Researcher: The surface this minibinder covers is mostly a long helix of a GSKIP domain-containing protein from Bdelloidea, with hydrophobic side chains set among charged and polar ones.

The target is: MNERSGEQGDFLAEAQLAINDVGDGIVAEKNLSKRLNNPDDMSTGYINIKSNSNKEYCIELSLKGYRIVGYHFDDNNQPSNIYYESLQALLTNESKSYVNSFAESLQQKLFATKHQLEQDQDNDDDDDDDKDHNSNSDKQNKE

The starting binder is: SISARALRLMKKVLEQADKIEKFSKKPGYDKKEMIKKLKKLKKLLKELEKVSDPELRKSLKRFRKMVEELIKMLQ

The two are predicted to dock like this:
């Protein structure tokens, strides 16, 4: 009982502390939601985050932890069932998707380049005068 | 979490890789110019490694080795 009474402003204060712990440059924008936070409701705090890739999140803090509740500032219409122990854990998980997309894109471009270079090496013999253009000369066992 | 500097470098890396891919498709491209473009990508990857967490850094080192392989294929 006492803990609940002592926690009435705690989720707003805890949300502000969590925002303060997000280093400058980790996100493009961070603030407490003026529209969703109700000083008479101790059970929740709401945080707006804009990532450096310009994605927006509205994040709810409660006794269950941090979760995304919307994909715009001040939006709580799409609550996730996934809770995180900290704002940092939530942001880290969301950034993994971006990192994976980056790695996949880079790998695809490098593989395409490698494939092109391999074709260039094979095509060095396209001026071939071989009458048997399909012959692979499977006698590699001449040794 | 991704810093603003890391994000800018990630964008530059993808842009340079895209330029390299498109350049490689041009018939008769200049191999010396291609090597120059690949060395620029290698430098961008090294800079991104400095601002990346350990997991991303491991992947970036693998990509840098792939770029070194491509350079060797042109030499």
């Amino acid at each position: 009982m006492n803990e609940r009474s002592g926690e009435q402003g705690d989720f707003l204060a805890e949300a502000q502390l969590a925002i303060n712990d997000v280093g400058d440059g980790i996100v493009a924008e961070k603030n407490l939601s003026k529209r969703l936070n109700n000083p008479d409701d101790m059970s929740t705090g709401y945080i707006n985050i804009k990532s450096n890739s310009n994605k927006e999140y509205c994040i709810e803090l409660s006794l269950k932890g941090y979760r995304i509740v919307g994909y715009h500032f001040d939006d709580n219409n799409q609550p996730s069932n996934i809770y995180y122990e900290s704002l940092q854990a939530l942001l880290t998980n969301e950034s993994k998707s971006y990192v994976n997309s980056f790695a996949e894109s880079l790998q695809q471009k490098l593989f395409a380049t490698k494939h092109q270079l391999e074709q260039d090496q094979d095509n060095d013999d396209d001026d071939d005068d071989d009458k048997d253009h399909n012959s692979n000369s499977d006698k590699q066992n001449k040794e | 979490s991704i810093s603003a500097r890391a994000l800018r470098l990630m964008k530059k890396v993808l842009e340079q890789a895209d330029k390299i891919e498109k350049f490689s498709k041009k018939p008769g491209y200049d191999k010396k110019e291609m090597i120059k473009k690949l060395k620029k990508l290698k430098k961008l990857l090294k800079e991104l490694e400095k601002v990346s967490d350990p997991e991303l850094r491991k992947s970036l080192k693998r990509f840098r080795k792939m770029v070194e392989e491509l350079i060797k294929m042109l030499q």

Modeller: Every structure and binding effect here is inferred by computation, not observed. The binder's first and third helices lie along target F102, L106, L110 and L117, while its N-terminal loop rests near target S95 and V99.

Researcher: Pick the word for the S3T/M66L mutant's predicted binding: stronger or weaker than the start?

Modeller: Neither; about equal, so the starting design stays. Binder position 3, in the loop, only grazes the target as either serine or threonine. In the third helix, leucine covers target L110 and F111 as methionine does, one hydrophobic side chain standing in for another.

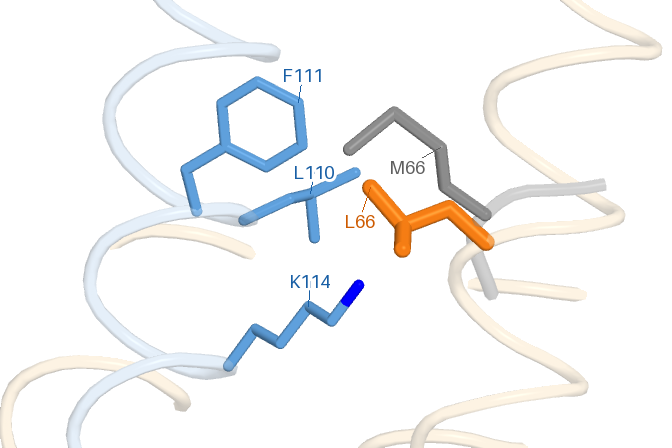
M66L beside target L110, F111 and K114, with the old side chain gray, the new one orange and target residues blue. These views use one predicted model apiece and draw its polar contacts as dashes; the text goes by what most predictions agree on, which may be fewer bonds.

Researcher: Might you tell me whether E21Q/F63L makes this a weaker binder in the predictions?

Modeller: Not weaker, just equivalent, and it isn't kept. Binder position 21 meets target A112 with or without its charge. In the third helix, L63 gives up target A103 but retains L106, Q107 and L110. The binder shifts, trading some contacts for others.

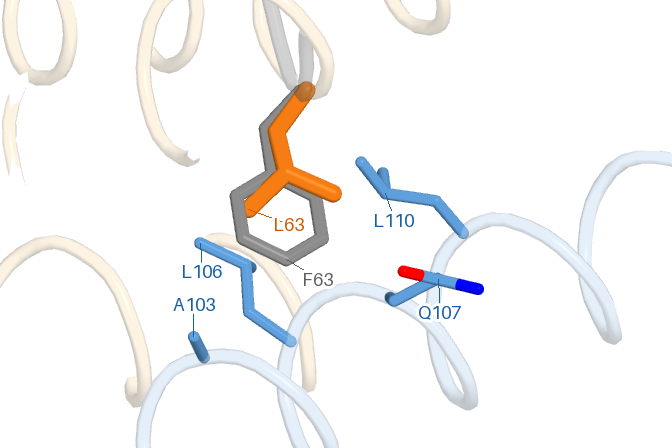
F63L with target A103, L106, Q107 and L110, the old binder laid onto the new pose.

Researcher: True or false: S1H/K11E/A17V is predicted to bind less tightly than the starting design.

Modeller: True, so it is dropped. In the first helix, V17 adds target L106 to alanine's contact with K109. But binder H1 makes only a glancing contact, E11 loses lysine's faint touch on target Y98, and the pose shifts, taking binder I2 off target S95 and V99. No single mutation can be blamed.

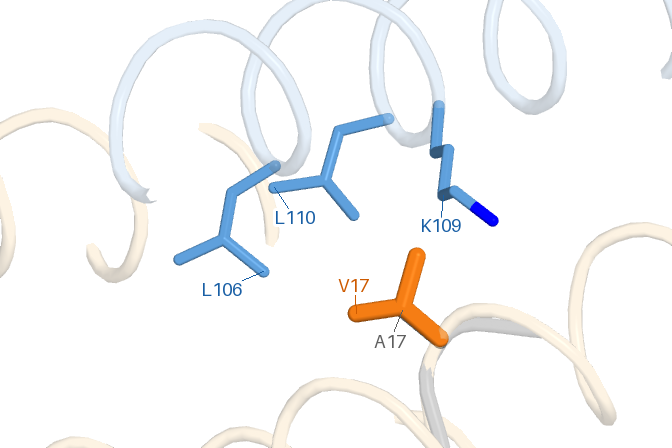
A17V with target L106, K109 and L110, the old binder overlaid on the new pose.

Researcher: Does I2V/I20V/M66F cost us anything in predicted binding?

Modeller: No, it gains, and becomes the best design so far. Binder V2 lets go of target S95 and V99, V20 settles against target T113, and the broad ring of F66 reaches target K114 as well as L110 and F111. Meanwhile binder A6 meets target Q88, and binder L7 leaves target N52 and Y98 for D21. Either the rearrangement or the added packing could be responsible.

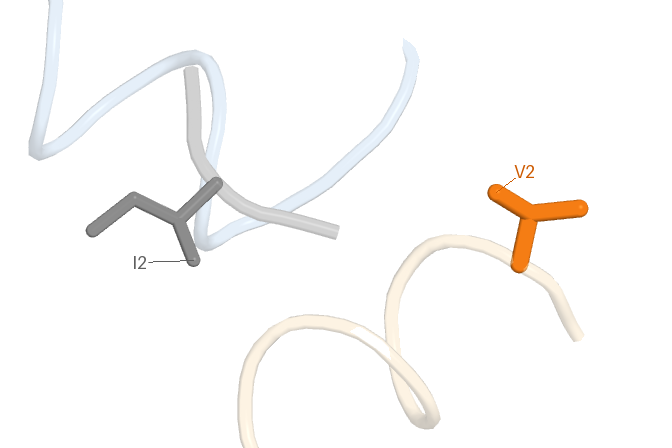
I2V, the old binder laid onto the new pose, with no target residue close enough to draw.

Researcher: Stronger or weaker: which describes the modelled binding once A6L/L45I is added?

Modeller: Weaker, so neither is kept. Alanine at binder position 6 sits against target Q88, whereas leucine merely brushes target T92. In the second helix, I45 loses a marginal contact with target L106. The pose shifts and binder L7 leaves target D21 and V22, perhaps because position 6 has little room.

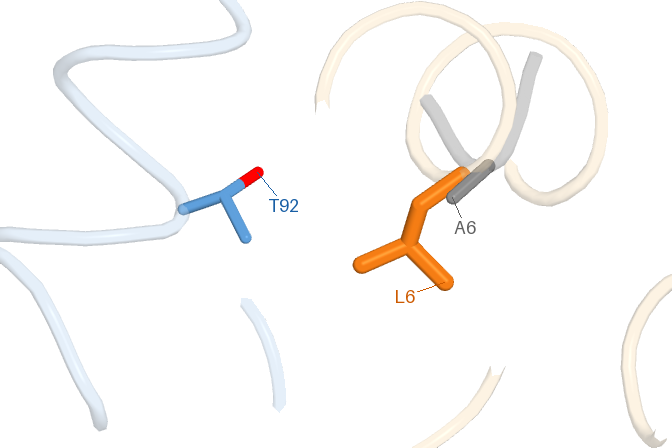
A6L near target T92, the old binder superimposed on the new pose.

Researcher: I wonder whether A4T weakens the predicted binding.

Modeller: It strengthens it, in fact, giving a new best design so far. Alanine in this loop position hardly reaches target D21. Threonine lies against target A18 and D21 and hydrogen-bonds to the latter. Its methyl and hydroxyl groups probably suit this pairing of a small hydrophobic residue and an acid.

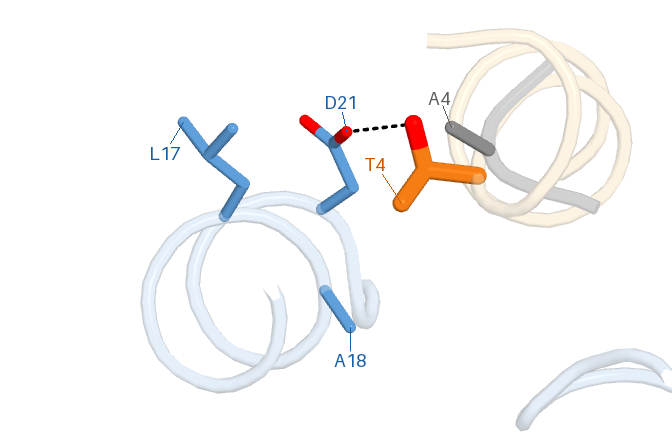
A4T with target L17, A18 and D21.

Researcher: True or false: T4R/A6T/K11N is expected to bind less tightly than the best design so far.

Modeller: True, far less tightly, and it is discarded. Binder R4 replaces threonine's hydrogen bond to target D21 with a salt bridge, and T6 still meets target Q88. Binder N11 bonds to the backbone of target D21 instead of N20. Binder L7 also loses target A18 and L87, so the new polar contacts may come at the expense of packing.

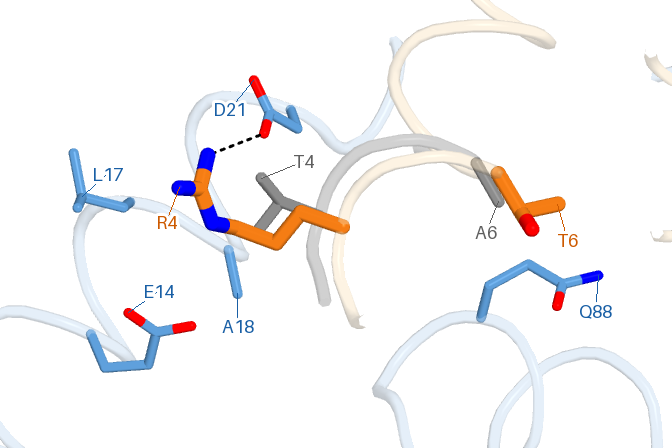
T4R/A6T with target E14, L17, A18, D21 and Q88.

Researcher: Does L7R cost any binding in the model?

Modeller: Yes, a great deal, so leucine stays. From the first helix it nestles among target A18, D21, V22, L87 and Q88. Arginine only skims that area, and binder T4 loses its hold too. This partly hydrophobic site seems unsuited to a long, charged side chain, even with an aspartate nearby.

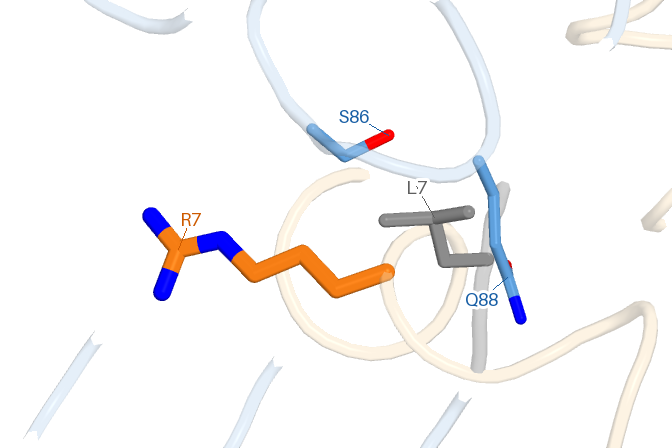
L7R with target S86 and Q88, the old binder laid onto the new pose.

Researcher: Which word fits the computed binding of S3G: stronger or weaker?

Modeller: Weaker, and serine is retained. In the best design so far, binder S3 hydrogen-bonds to target E14. Glycine loses that bond, and neighbouring T4 comes away from target D21. Removing the hydroxyl and freeing the backbone plausibly loosens the loop.

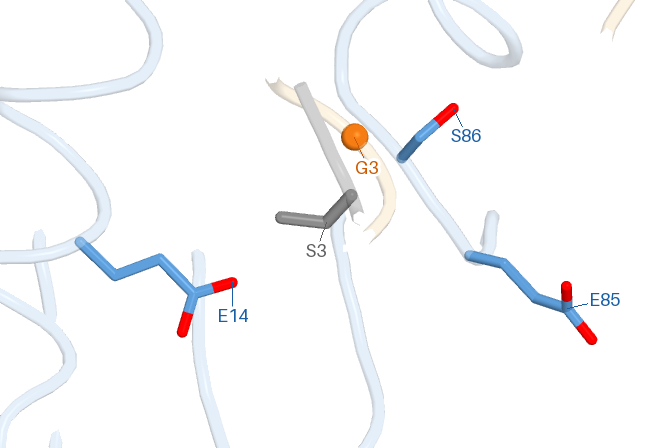
S3G with target E14, E85 and S86.

Researcher: Could you tell me if F63M is predicted to make a weaker binder?

Modeller: Yes, a much weaker one, so it is set aside. Methionine keeps target A103, L106 and Q107 but misses L110, and distant binder T4 packs less against target D21. The earlier leucine mutant keeps target L110 and holds level, so covering that residue may matter more than having a ring, though the backgrounds differ.

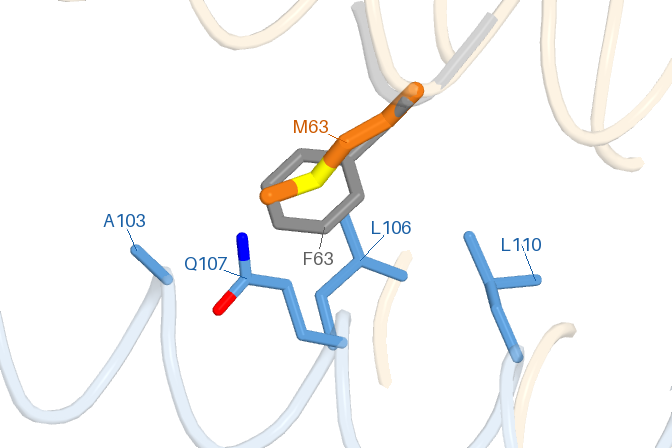
F63M with target A103, L106, Q107 and L110.

Researcher: True or false: K11L binds less tightly in the model than the best design so far.

Modeller: True, by a wide margin, so lysine stays. Binder K11 reaches from the first helix to hydrogen-bond with the backbone of target N20 and lie against G23. Leucine touches target D21, but its side chain cannot donate a hydrogen bond, and probably matches this polar edge poorly.

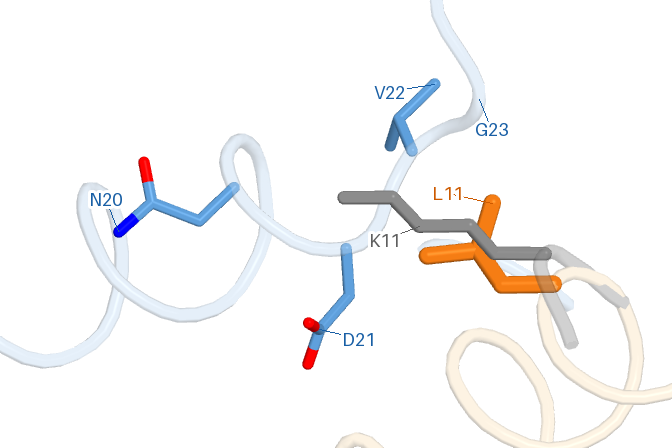
K11L with target N20, D21, V22 and G23.

Researcher: Is there a predicted binding cost to A6Q/D53N?

Modeller: Yes, a large one, and the pair is dropped. Binder N53, in the loop before the third helix, hydrogen-bonds to target N93 and the backbone of T92, which aspartate only grazes. But Q6 loses alanine's close fit against target Q88, and binder T4 detaches from target A18 and D21. Those losses appear to outweigh the new bonds.

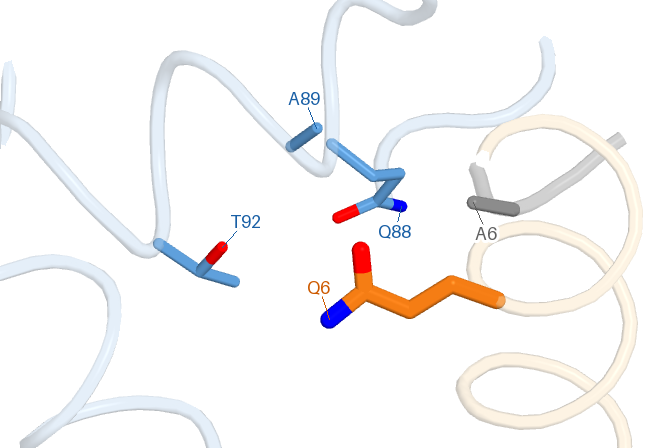
A6Q with target Q88, A89 and T92.

Researcher: Pick the word for the predicted binding of D53N/F63W: stronger or weaker?

Modeller: Stronger; this is now the best design so far. Binder N53 hydrogen-bonds to target N93, and nearby binder L56 gains target T92. The larger ring of W63 trades target A103 for F111 while keeping L106, Q107 and L110. Either mutation may contribute, and the result casts suspicion on A6Q in the previous mutant.

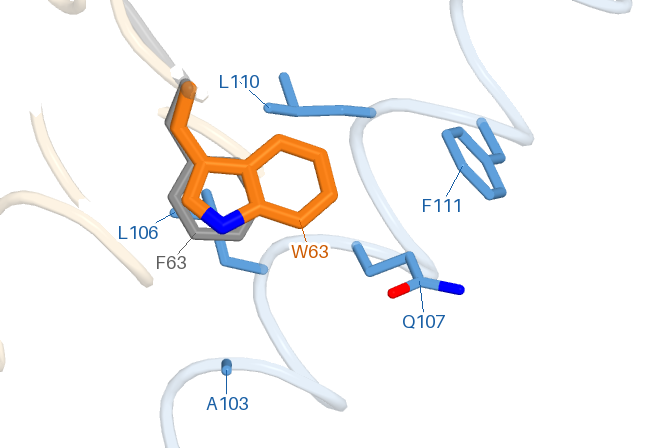
F63W with target A103, L106, Q107, L110 and F111.

Researcher: I wonder if N53E/W63S/L74A gives a weaker binder in the predictions.

Modeller: Yes, far weaker, and none is carried forward. Binder E53 touches target T92 but loses the bond to N93. Of tryptophan's partners, S63 keeps only target L106, while A74 still reaches target L117, as leucine does. Uncovering target L110 and F111 is a likely cause, though it isn't isolated.

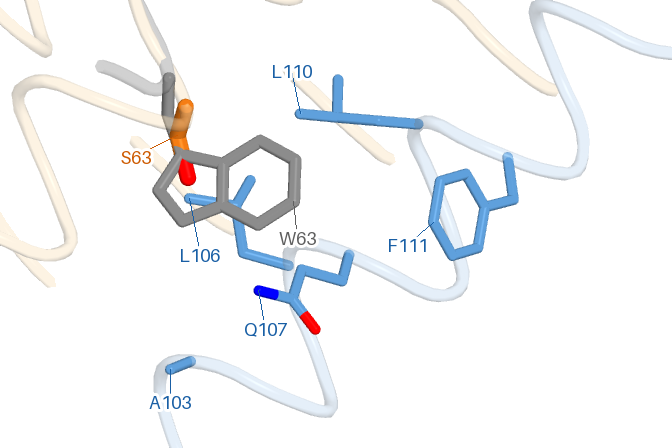
W63S with target A103, L106, Q107, L110 and F111.

Researcher: True or false: S24V/L48T has lower computed affinity than the best design so far.

Modeller: True, much lower, so it is rejected. In the first helix, V24 adds target T113 and L117 to serine's contact with Q116. In the second, T48 loses leucine's light touch on target Q88 and F102. Binder T4 loses its bond to target D21, and binder M10 leaves target I26. These contacts don't readily explain so large a drop.

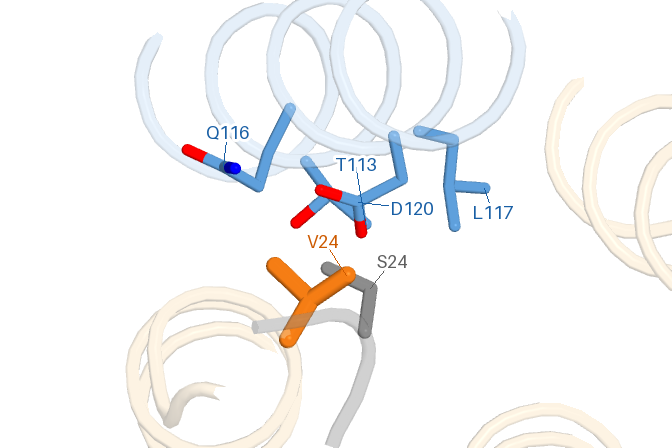
S24V with target T113, Q116, L117 and D120.

Researcher: Does L7F/S24H/L74Y cost us any expected binding?

Modeller: Yes, a lot, and it isn't kept. Binder H24 adds target T113, and Y74 stays on target L117. F7, however, lies against target S86 and Q88, abandoning A18, D21, V22 and L87, while binder K11 loses its bond to target N20. The rigid ring may not fit where leucine does.

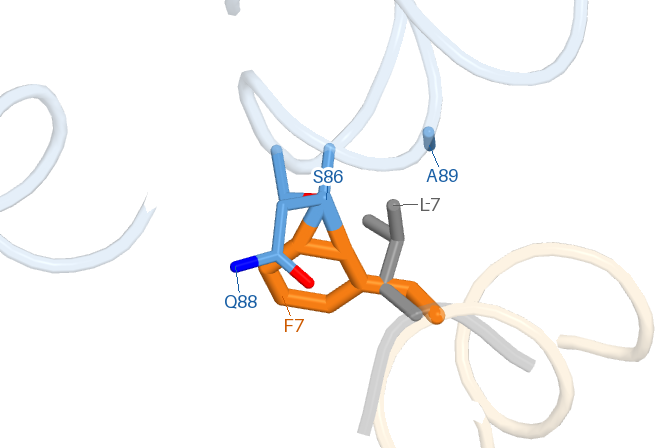
L7F with target S86, Q88 and A89, the old binder overlaid on the new pose.

Researcher: Is M10N/K11E predicted to bind more strongly or more weakly?

Modeller: Far more weakly, so the best design so far stands. Binder M10 spans target I26, Q88, Y98 and F102; the shorter, polar asparagine hydrogen-bonds to Y98 but misses I26. Binder E11 bonds to the backbone of target G23 instead of N20 and puts a negative charge beside target D21. Lost hydrophobic cover and repulsion could both contribute.

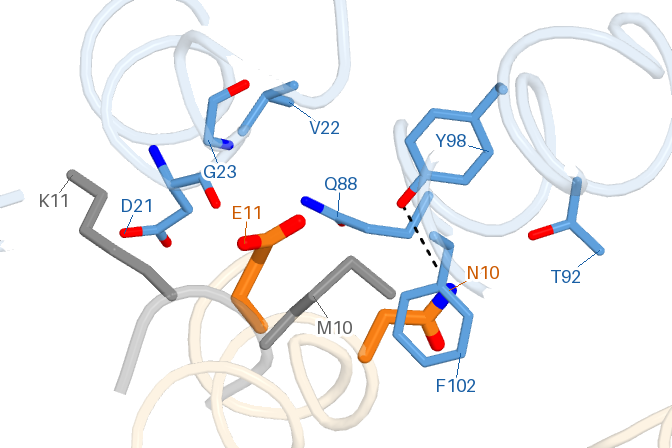
M10N/K11E with target D21, V22, G23, Q88, Y98 and F102.

Researcher: Which design comes out best overall?

Modeller: The one carrying I2V/A4T/I20V/D53N/F63W/M66F. It is predicted to bind far better than the start, and its interface is modelled with confidence.

Its sequence is: SVSTRALRLMKKVLEQADKVEKFSKKPGYDKKEMIKKLKKLKKLLKELEKVSNPELRKSLKRWRKFVEELIKMLQ

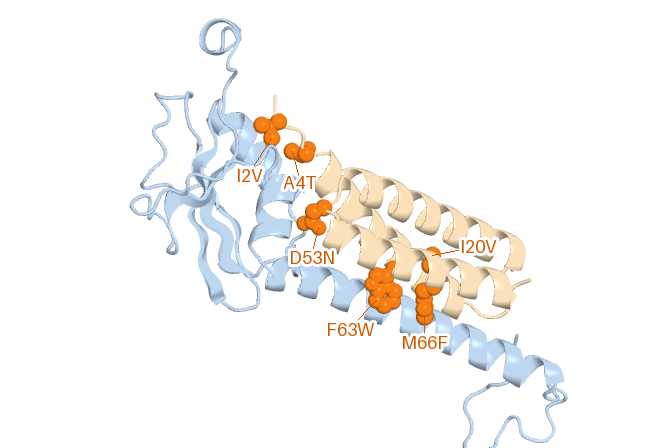
The final complex, with the target pale blue, the binder pale orange and side chains that differ from the start as orange spheres.

Researcher: What does this target want from a binder?

Modeller: The predictions favor hydrophobic cover along the target helix from F102 to L117, supplied by binder M10, V13, L14, L60, W63, F66, V67, L70, M73 and L74, with a salt bridge from binder D18 to target K109 alongside. Binder position 63 seems to need a hydrophobic side chain that reaches target L110. Binder V2, V20, N53, W63 and F66 all arrive in favorable combinations, so their separate worth is unknown.

Around target D21, the predictions favor hydrogen-bonding serine and threonine at binder positions 3 and 4, leucine at 7, and lysine at 11 reaching the target backbone. Small alanine looks preferable at 6, although every replacement there comes with other mutations. They disfavor glycine at 3, arginine at 7, leucine at 11 and methionine at 63, and, less certainly, a ring at 7 or short polar residues at 10 and 63. Above all, they favor keeping binder T4, L7 and K11 seated over adding contacts elsewhere.